# A helical minibinder against a midge ubiquitinyl hydrolase

The target was ubiquitinyl hydrolase 1 from the non-biting midges (Chironomidae), or possibly one domain of that enzyme.

Target sequence: MLPSDIYHEKQSRMLCAVHCLNNLFQSRWITKDKMDQICANLSPGDYINPHKSLLGLGNYDVNAIMLALEEKSMQLNWFDKRKEISASSLELTKSFGFILNIPSDYTIAFITLPLKSRHWICIKKMADEKFYNLDSKLERPKCIGSEEDFVQYLQNEMKSNDKELFLVFPKDAS

Starting binder, 77 residues: MPTRSEMVLNGVRYFRSKGYGKNIKSDDAQDLAKETLREVYGLKPSEIDPNEASNLGFAVFQYLRDHDQLEEYLKRR

Predicted starting complex, target first:
């Protein structure tokens, strides 16, 4: 059913940014230790690091992800939700992949905390020309389908105002 | 030469000075990102990379949601 060559990291939601990035590039190229080092470098000399969760719960912010992506010559574009979602607005001919930031819950020892967390999800077009949800919370990659299916999928997903979409592009090719 | 952490925290201060906290909408954060670079750092429009401004805006947006939510929880409001 799935192509046998799709790389997919499955894990807990605490390291979802790491898994999102590894799933996006289809290899284990980045680790928790590397992401922690990136965060420390973003805030040299400061003991409060805004790029990680204030409680040390492992959530990374967009700047940590952006710097990690720069090592792969990629950049992020935060999609403006006031625009209609289409093949053109998603720049499907130029985009390397897509990242969603969606609400999630903290759950510790069967107790869901009254704090909301965020979850980073990767979506990517694979070698069979179909788009896959590579969310690390999934047991395996989920096929979204064709380009038209992907556009409709995002239109539906973004109807709620609590999700954010990012386009991943190669950095200035010129 | 601000670090990215300094830019995020100064952006948070700027957004708060405009009355925004954890309930900020992404539309407002998108608009305030360029304003932050202009007003806090004195950048001209030609000096602002839209993608970098937008990503700063999201980092501030995310910080406000997480930090103000945590403060509110700890205060039990």
């Amino acid at each position: 059913m799935l192509p046998s060559d799709i790389y997919h990291e499955k894990q807990s939601r605490m390291l979802c940014a790491v898994h999102c990035l590894n799933n996006l590039f289809q290899s284990r190229w980045i680790t928790k230790d590397k992401m922690d080092q990136i965060c420390a470098n973003l805030s040299p000399g400061d003991y409060i690091n805004p790029h990680k969760s204030l409680l040390g719960l492992g959530n990374y912010d967009v700047n940590a992800i952006m710097l990690a992506l720069e090592e792969k010559s990629m950049q992020l574009n935060w999609f403006d939700k006031r625009k209609e979602i289409s093949a053109s607005s998603l720049e499907l001919t130029k985009s390397f992949g897509f990242i969603l930031n969606i609400p999630s819950d903290y759950t510790i020892a069967f107790i869901t905390l009254p704090l909301k967390s965020r979850h980073w999800i990767c979506i990517k077009k694979m070698a069979d020309e179909k788009f896959y949800n590579l969310d690390s919370k999934l047991e395996r990659p989920k096929c979204i389908g064709s380009e038209e299916d992907f556009v409709q999928y995002l239109q539906n997903e973004m109807k709620s105002n609590d999700k954010e979409l990012f386009l991943v592009f190669p950095k200035d090719a010129s | 030469m601000p670090t990215r952490s300094e830019m995020v925290l100064n952006g948070v201060r700027y957004f708060r000075s405009k009355g925004y906290g954890k309930n900020i909408k992404s539309d407002d954060a998108q608009d305030l990102a360029k304003e932050t670079l202009r007003e806090v750092y004195g950048l001209k429009p030609s000096e602002i990379d839209p993608n970098e401004a937008s990503n700063l805006g999201f980092a501030v947006f995310q910080y406000l949601r997480d930090h103000d939510q945590l403060e509110e929880y700890l205060k039990r409001r």

The target's site included strand residues such as Trp78, Trp120, Glu164 and Phe166, helical residues such as Val62 and Met66, and loops carrying Leu54, Asp80, Arg82 and Leu115. The binder met it with three helices, chiefly the third.

All structures and effects on binding here were computed, so they are plausible estimates rather than measurements. Each variant carried one binder mutation and was compared with the template, the best design up to that point.

## p.Gln30Arg

Predicted binding was essentially unchanged by p.Gln30Arg, and the mutation was not kept. Gln30, in helix 2, had rested on target Trp78. Arginine added a salt bridge to target Asp80 and hydrogen bonds to the backbone of Trp78 and Phe79. It also brought positive charge near target Arg82, which may have offset those gains.

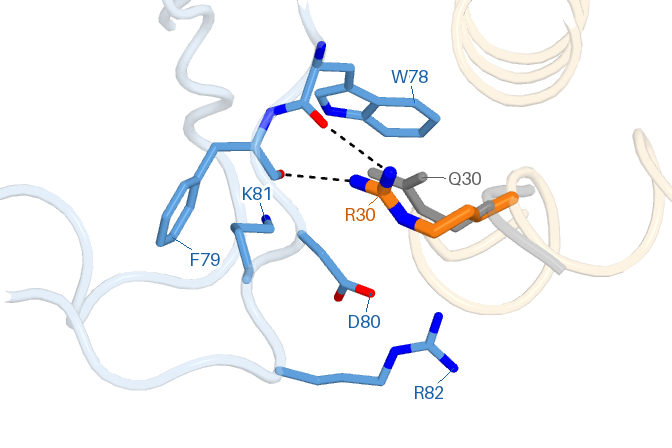
Position 30 in p.Gln30Arg, with the old side chain gray, the new one orange, and target residues including Trp78, Asp80 and Arg82 blue. In every panel, a dashed line is a polar contact in that particular model; some don't hold up in repeat predictions, and the text doesn't count them.

## p.Gln69Ala

With p.Gln69Ala, predicted binding was much weaker. Gln69, in helix 3, had packed against target Leu115 and Lys116 and hydrogen-bonded to the Lys116 backbone. The variant could not be docked with confidence, suggesting that this loop needed a longer, polar partner.

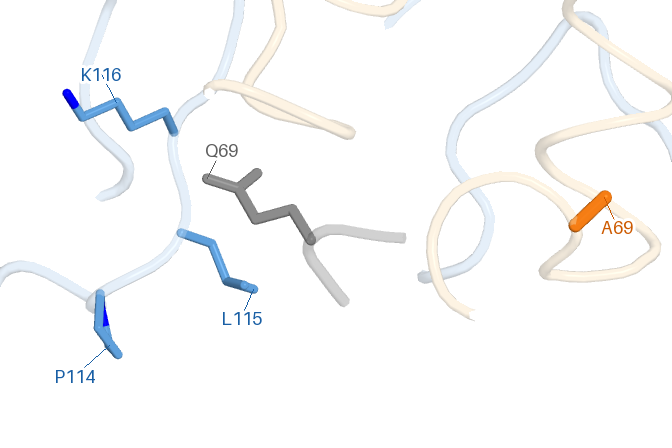
The p.Gln69Ala variant laid onto the template's pose, beside target Pro114, Leu115 and Lys116.

## p.Phe58Trp

The p.Phe58Trp mutation weakened predicted binding. Phe58, in helix 3, occupied a largely hydrophobic pocket formed by target Val62, Trp78, Asn101, Trp120, Glu164 and Phe166. Tryptophan touched the same residues, but binder Gln69 lost contact with target Leu115. The larger ring may have shifted the helix.

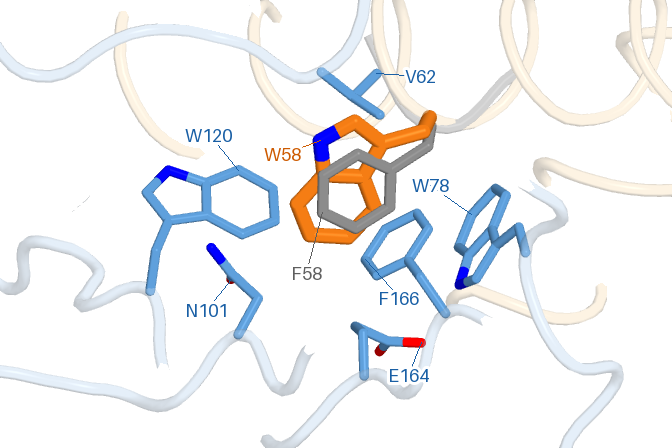
The p.Phe58Trp mutation among target Val62, Trp78, Trp120 and Phe166.

## p.Phe61Lys

Predicted binding became stronger with p.Phe61Lys, and this variant became the template. Phe61, in helix 3, had leaned on target Trp78 and Glu164. Lysine only grazed them, while binder Ser54 gained contact with Trp78. A flexible cation may have suited the acidic Glu164 better than a ring did, although no salt bridge appeared.

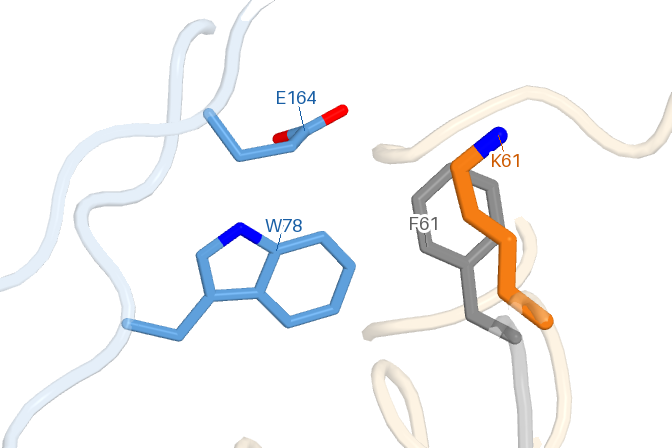
The p.Phe61Lys mutation near target Trp78 and Glu164.

## p.Phe58Leu

For p.Phe58Leu, predicted binding was far weaker. No reliable arrangement of the complex emerged once leucine replaced the ring in the pocket beside target Trp78, Trp120 and Phe166. Together with the tryptophan variant, this suggested that the pocket selected for size and aromatic shape as well as hydrophobicity.

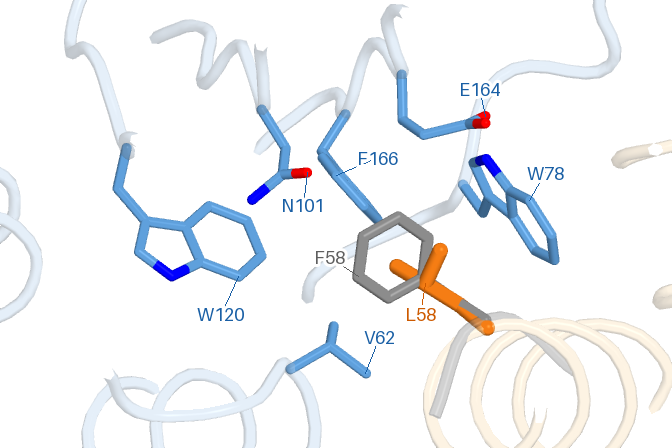
The p.Phe58Leu mutation with target Val62, Trp78, Trp120 and Phe166.

## p.Ser54Tyr

The p.Ser54Tyr variant showed stronger predicted binding and became the template, retaining Lys61. Serine, in helix 3, had touched only target Trp78. Tyrosine packed against both Trp78 and Asp80 and hydrogen-bonded to the latter, its ring and hydroxyl apparently suiting this aromatic and acidic pair.

Nearby, binder Gln30 gained a hydrogen bond to the backbone of target Phe79. Binder Asp27 lost its salt bridge to target Arg82 but escaped a like-charge approach to Asp80.

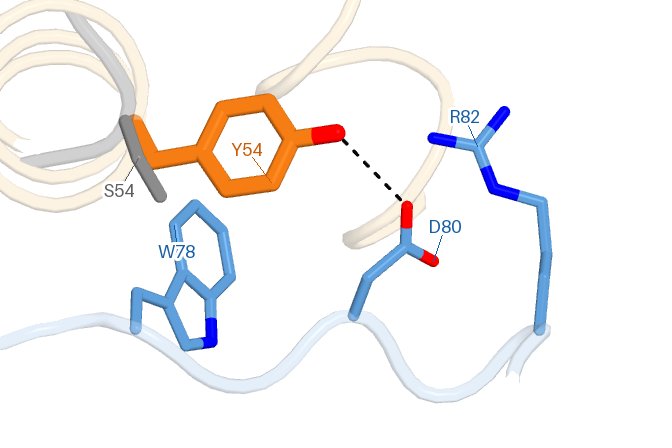
The p.Ser54Tyr mutation beside target Trp78, Asp80 and Arg82.

## p.Tyr54Val

Predicted binding was markedly weaker after p.Tyr54Val. Valine still touched target Trp78 but no longer reached Asp80, and binder Gln30 lost its contacts with target Phe79 and Asp80. Like serine, valine was probably too short to support this network.

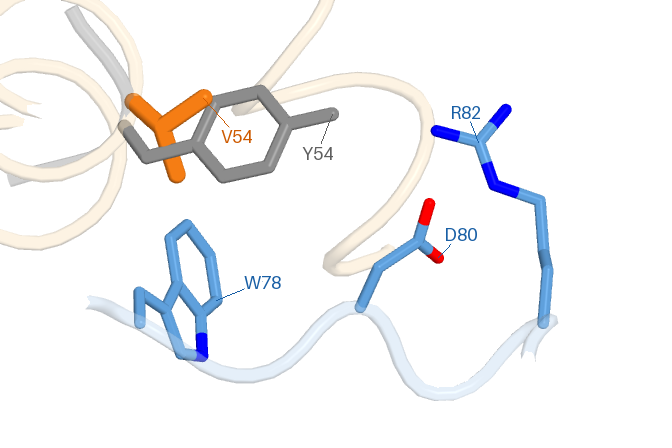
The p.Tyr54Val mutation beside target Trp78, Asp80 and Arg82.

## p.Leu70His

The p.Leu70His mutation left predicted binding about level and was not retained. Leu70, in helix 3, had lain against target Leu54, whereas histidine touched both Leu54 and Leu55. The broader contact may have compensated for placing a more polar group on this hydrophobic loop.

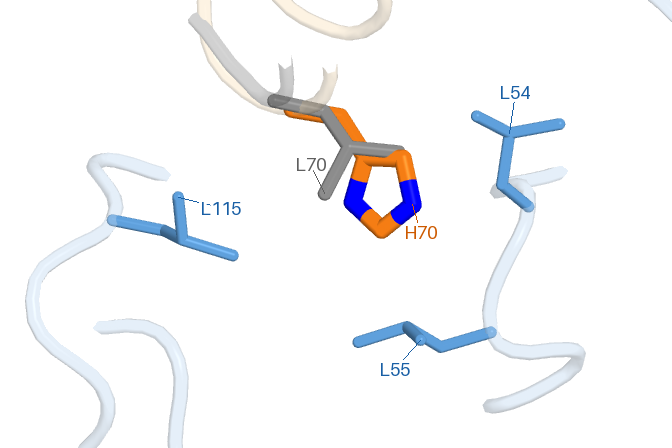
The p.Leu70His mutation with target Leu54, Leu55 and Leu115.

## p.Asn55Val

Much weaker predicted binding followed p.Asn55Val. Asn55, in helix 3, had packed on target Val62 and Met66 and hydrogen-bonded to the backbone of Leu76 and Trp78. Valine kept the packing and added target Asn63, but lost the hydrogen bonds, while binder Gln30 lost its bond to target Phe79. The asparagine amide had probably fixed the helix against the target's strand.

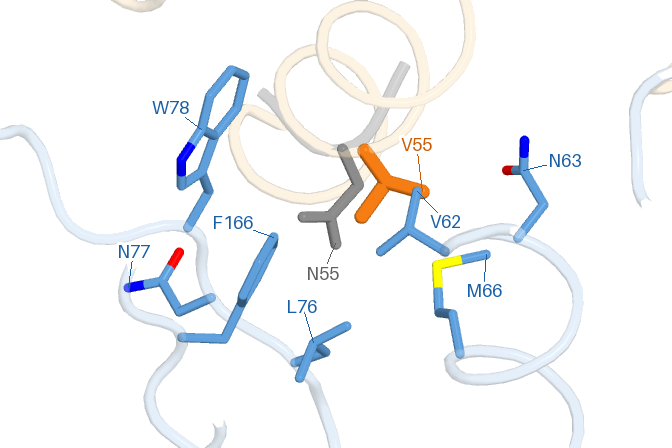
The p.Asn55Val mutation with target Val62, Met66, Leu76 and Trp78.

## p.Ala29Met

With p.Ala29Met, predicted binding became far weaker. Ala29, in helix 2, had set its methyl group against target Trp78. The methionine variant had no dependable placement on the target, perhaps because the longer side chain did not fit that close approach.

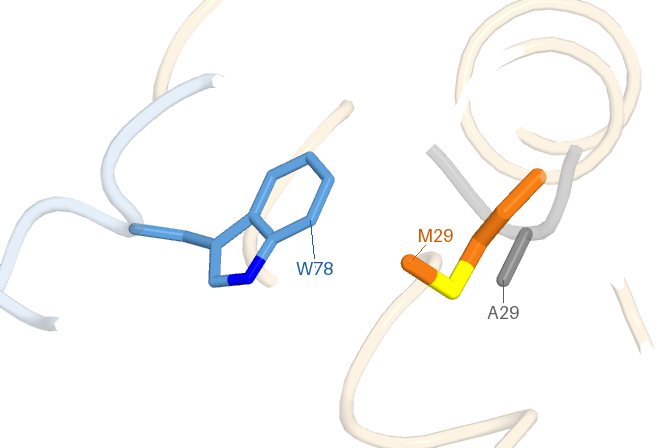
The p.Ala29Met mutation beside target Trp78.

## p.Arg65Lys

The p.Arg65Lys mutation greatly weakened predicted binding. Arg65, in helix 3, had packed against target Arg118 despite their like charges, whereas lysine made no lasting contact with the target. The flat guanidinium groups of two arginines can stack, and lysine may have kept the charge without that compensation.

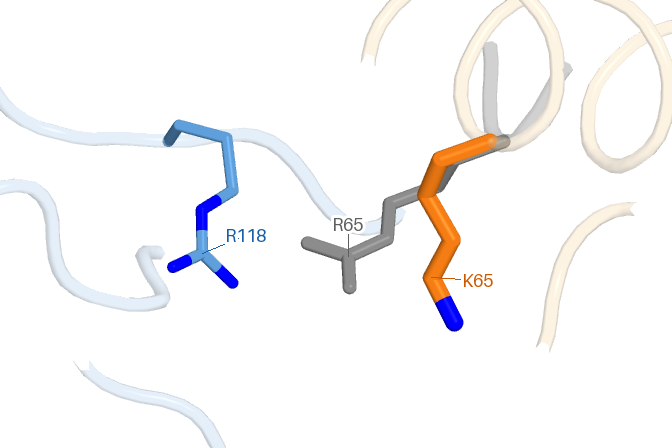
The p.Arg65Lys mutation near target Arg118.

## p.Tyr73Leu

Predicted binding hardly moved with p.Tyr73Leu, so tyrosine stayed. Late in helix 3, Tyr73 had covered target Pro114 and Leu115. Leucine touched only Leu115, which appeared to be enough at this edge of the interface.

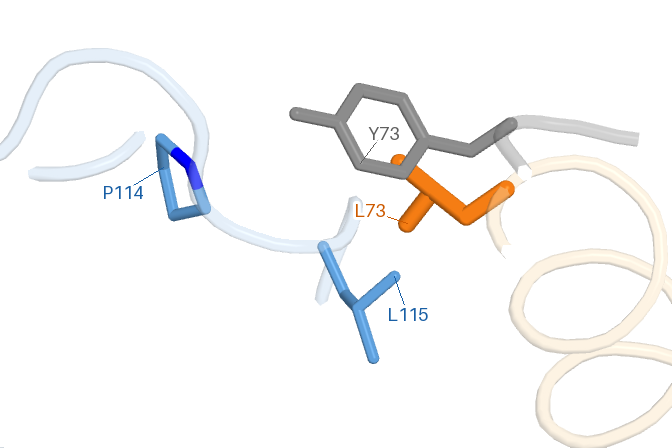
The p.Tyr73Leu mutation with target Pro114 and Leu115.

## p.Arg4Ala

Predicted binding was weaker for p.Arg4Ala. Arg4, in helix 1, had packed on target Leu42, whereas alanine merely brushed Leu42 and His51. Arginine's starting salt bridge to target Glu70 was already absent from the template, so the loss more plausibly reflected packing by its long side chain.

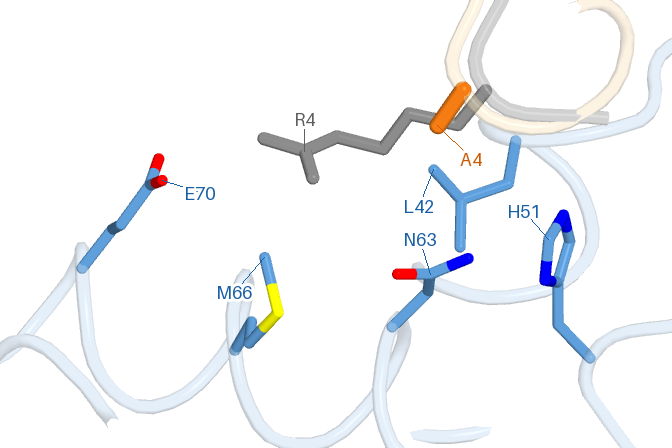
The p.Arg4Ala mutation with target Leu42, His51 and Glu70.

## p.Asn51Lys

The p.Asn51Lys variant matched the template in predicted binding and was set aside. Asn51, early in helix 3, had packed against and hydrogen-bonded to target Asn77. Lysine kept only the packing, suggesting that this hydrogen bond contributed little.

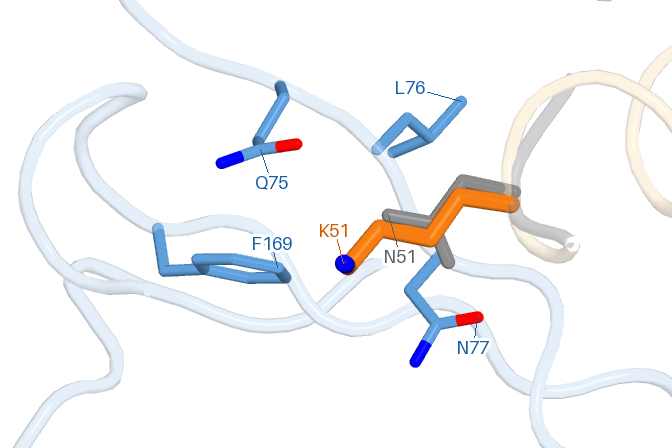
The p.Asn51Lys mutation with target Gln75, Leu76 and Asn77.

## p.Asp66Glu

Little changed in predicted binding with p.Asp66Glu, and the template stood. Asp66, in helix 3, had rested on target Leu54, while the longer glutamate only skimmed Lys52, Ser53 and Leu54. Close packing here seemed dispensable.

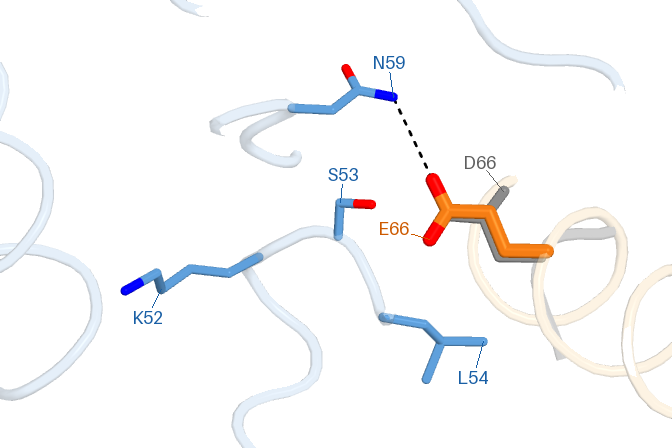
The p.Asp66Glu mutation near target Lys52, Ser53 and Leu54.

## p.Gln30Trp

The p.Gln30Trp mutation made predicted binding much weaker. Gln30 had packed on target Trp78 and Asp80 and hydrogen-bonded to the Phe79 backbone. Tryptophan lay against Trp78, Lys81 and Arg82 without that bond. Binder Tyr54 also lost its bond to target Asp80, and binder Ala29 left Trp78. The rigid ring probably disturbed its neighbors, whereas flexible, polar arginine had been tolerated in the starting design.

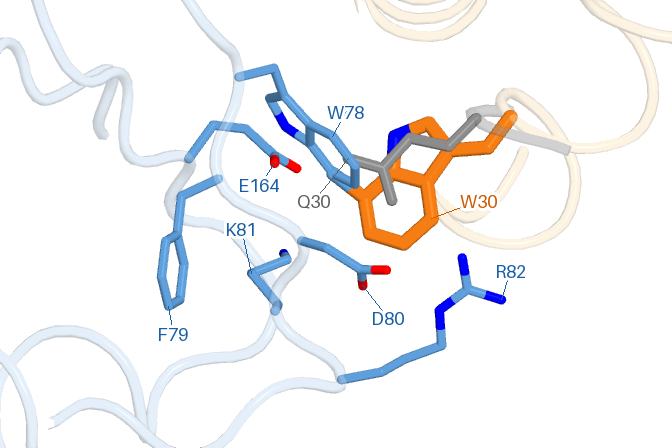
The p.Gln30Trp mutation with target Trp78, Phe79, Asp80, Lys81 and Arg82.

## The final design and the target's preferences

The best design combined p.Phe61Lys and p.Ser54Tyr. Its modelled interface was confident, and its predicted binding was much stronger than that of the starting binder.

Final sequence: MPTRSEMVLNGVRYFRSKGYGKNIKSDDAQDLAKETLREVYGLKPSEIDPNEAYNLGFAVKQYLRDHDQLEEYLKRR

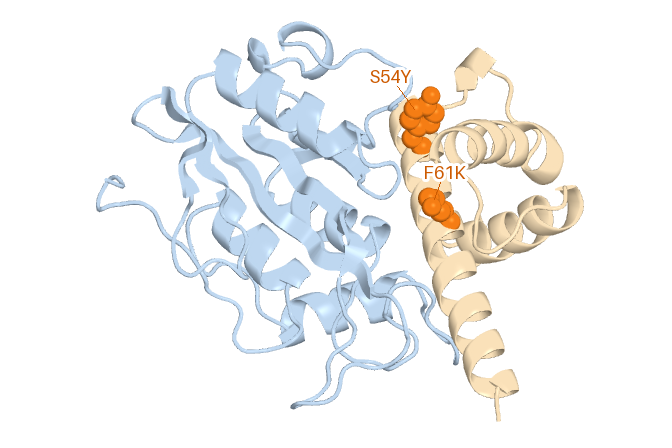
The final complex, with the target pale blue, the binder pale orange, and side chains that differed from the start as orange spheres.

The predictions favored a binder organized around target Trp78. Phenylalanine at binder position 58 fitted the adjoining pocket, tyrosine at 54 spanned Trp78 and Asp80, and a small side chain at 29 allowed close approach. Lysine was preferred to phenylalanine at 61, near target Glu164.

They also favored polar side chains able to reach the target's backbone, namely binder Asn55, Gln69 and a flexible residue such as glutamine at 30. Arginine was preferred at binder position 65, against target Arg118, and at 4, against target Leu42. Binder positions 51, 66, 70 and 73 each tolerated the one substitution tried.

The changes to avoid, by these predictions, were adding bulk at 29, placing tryptophan at 30, resizing the side chain at 58, shortening 4, 54 or 69, replacing the amide at 55 with a hydrophobic group, and treating lysine as equivalent to arginine at 65.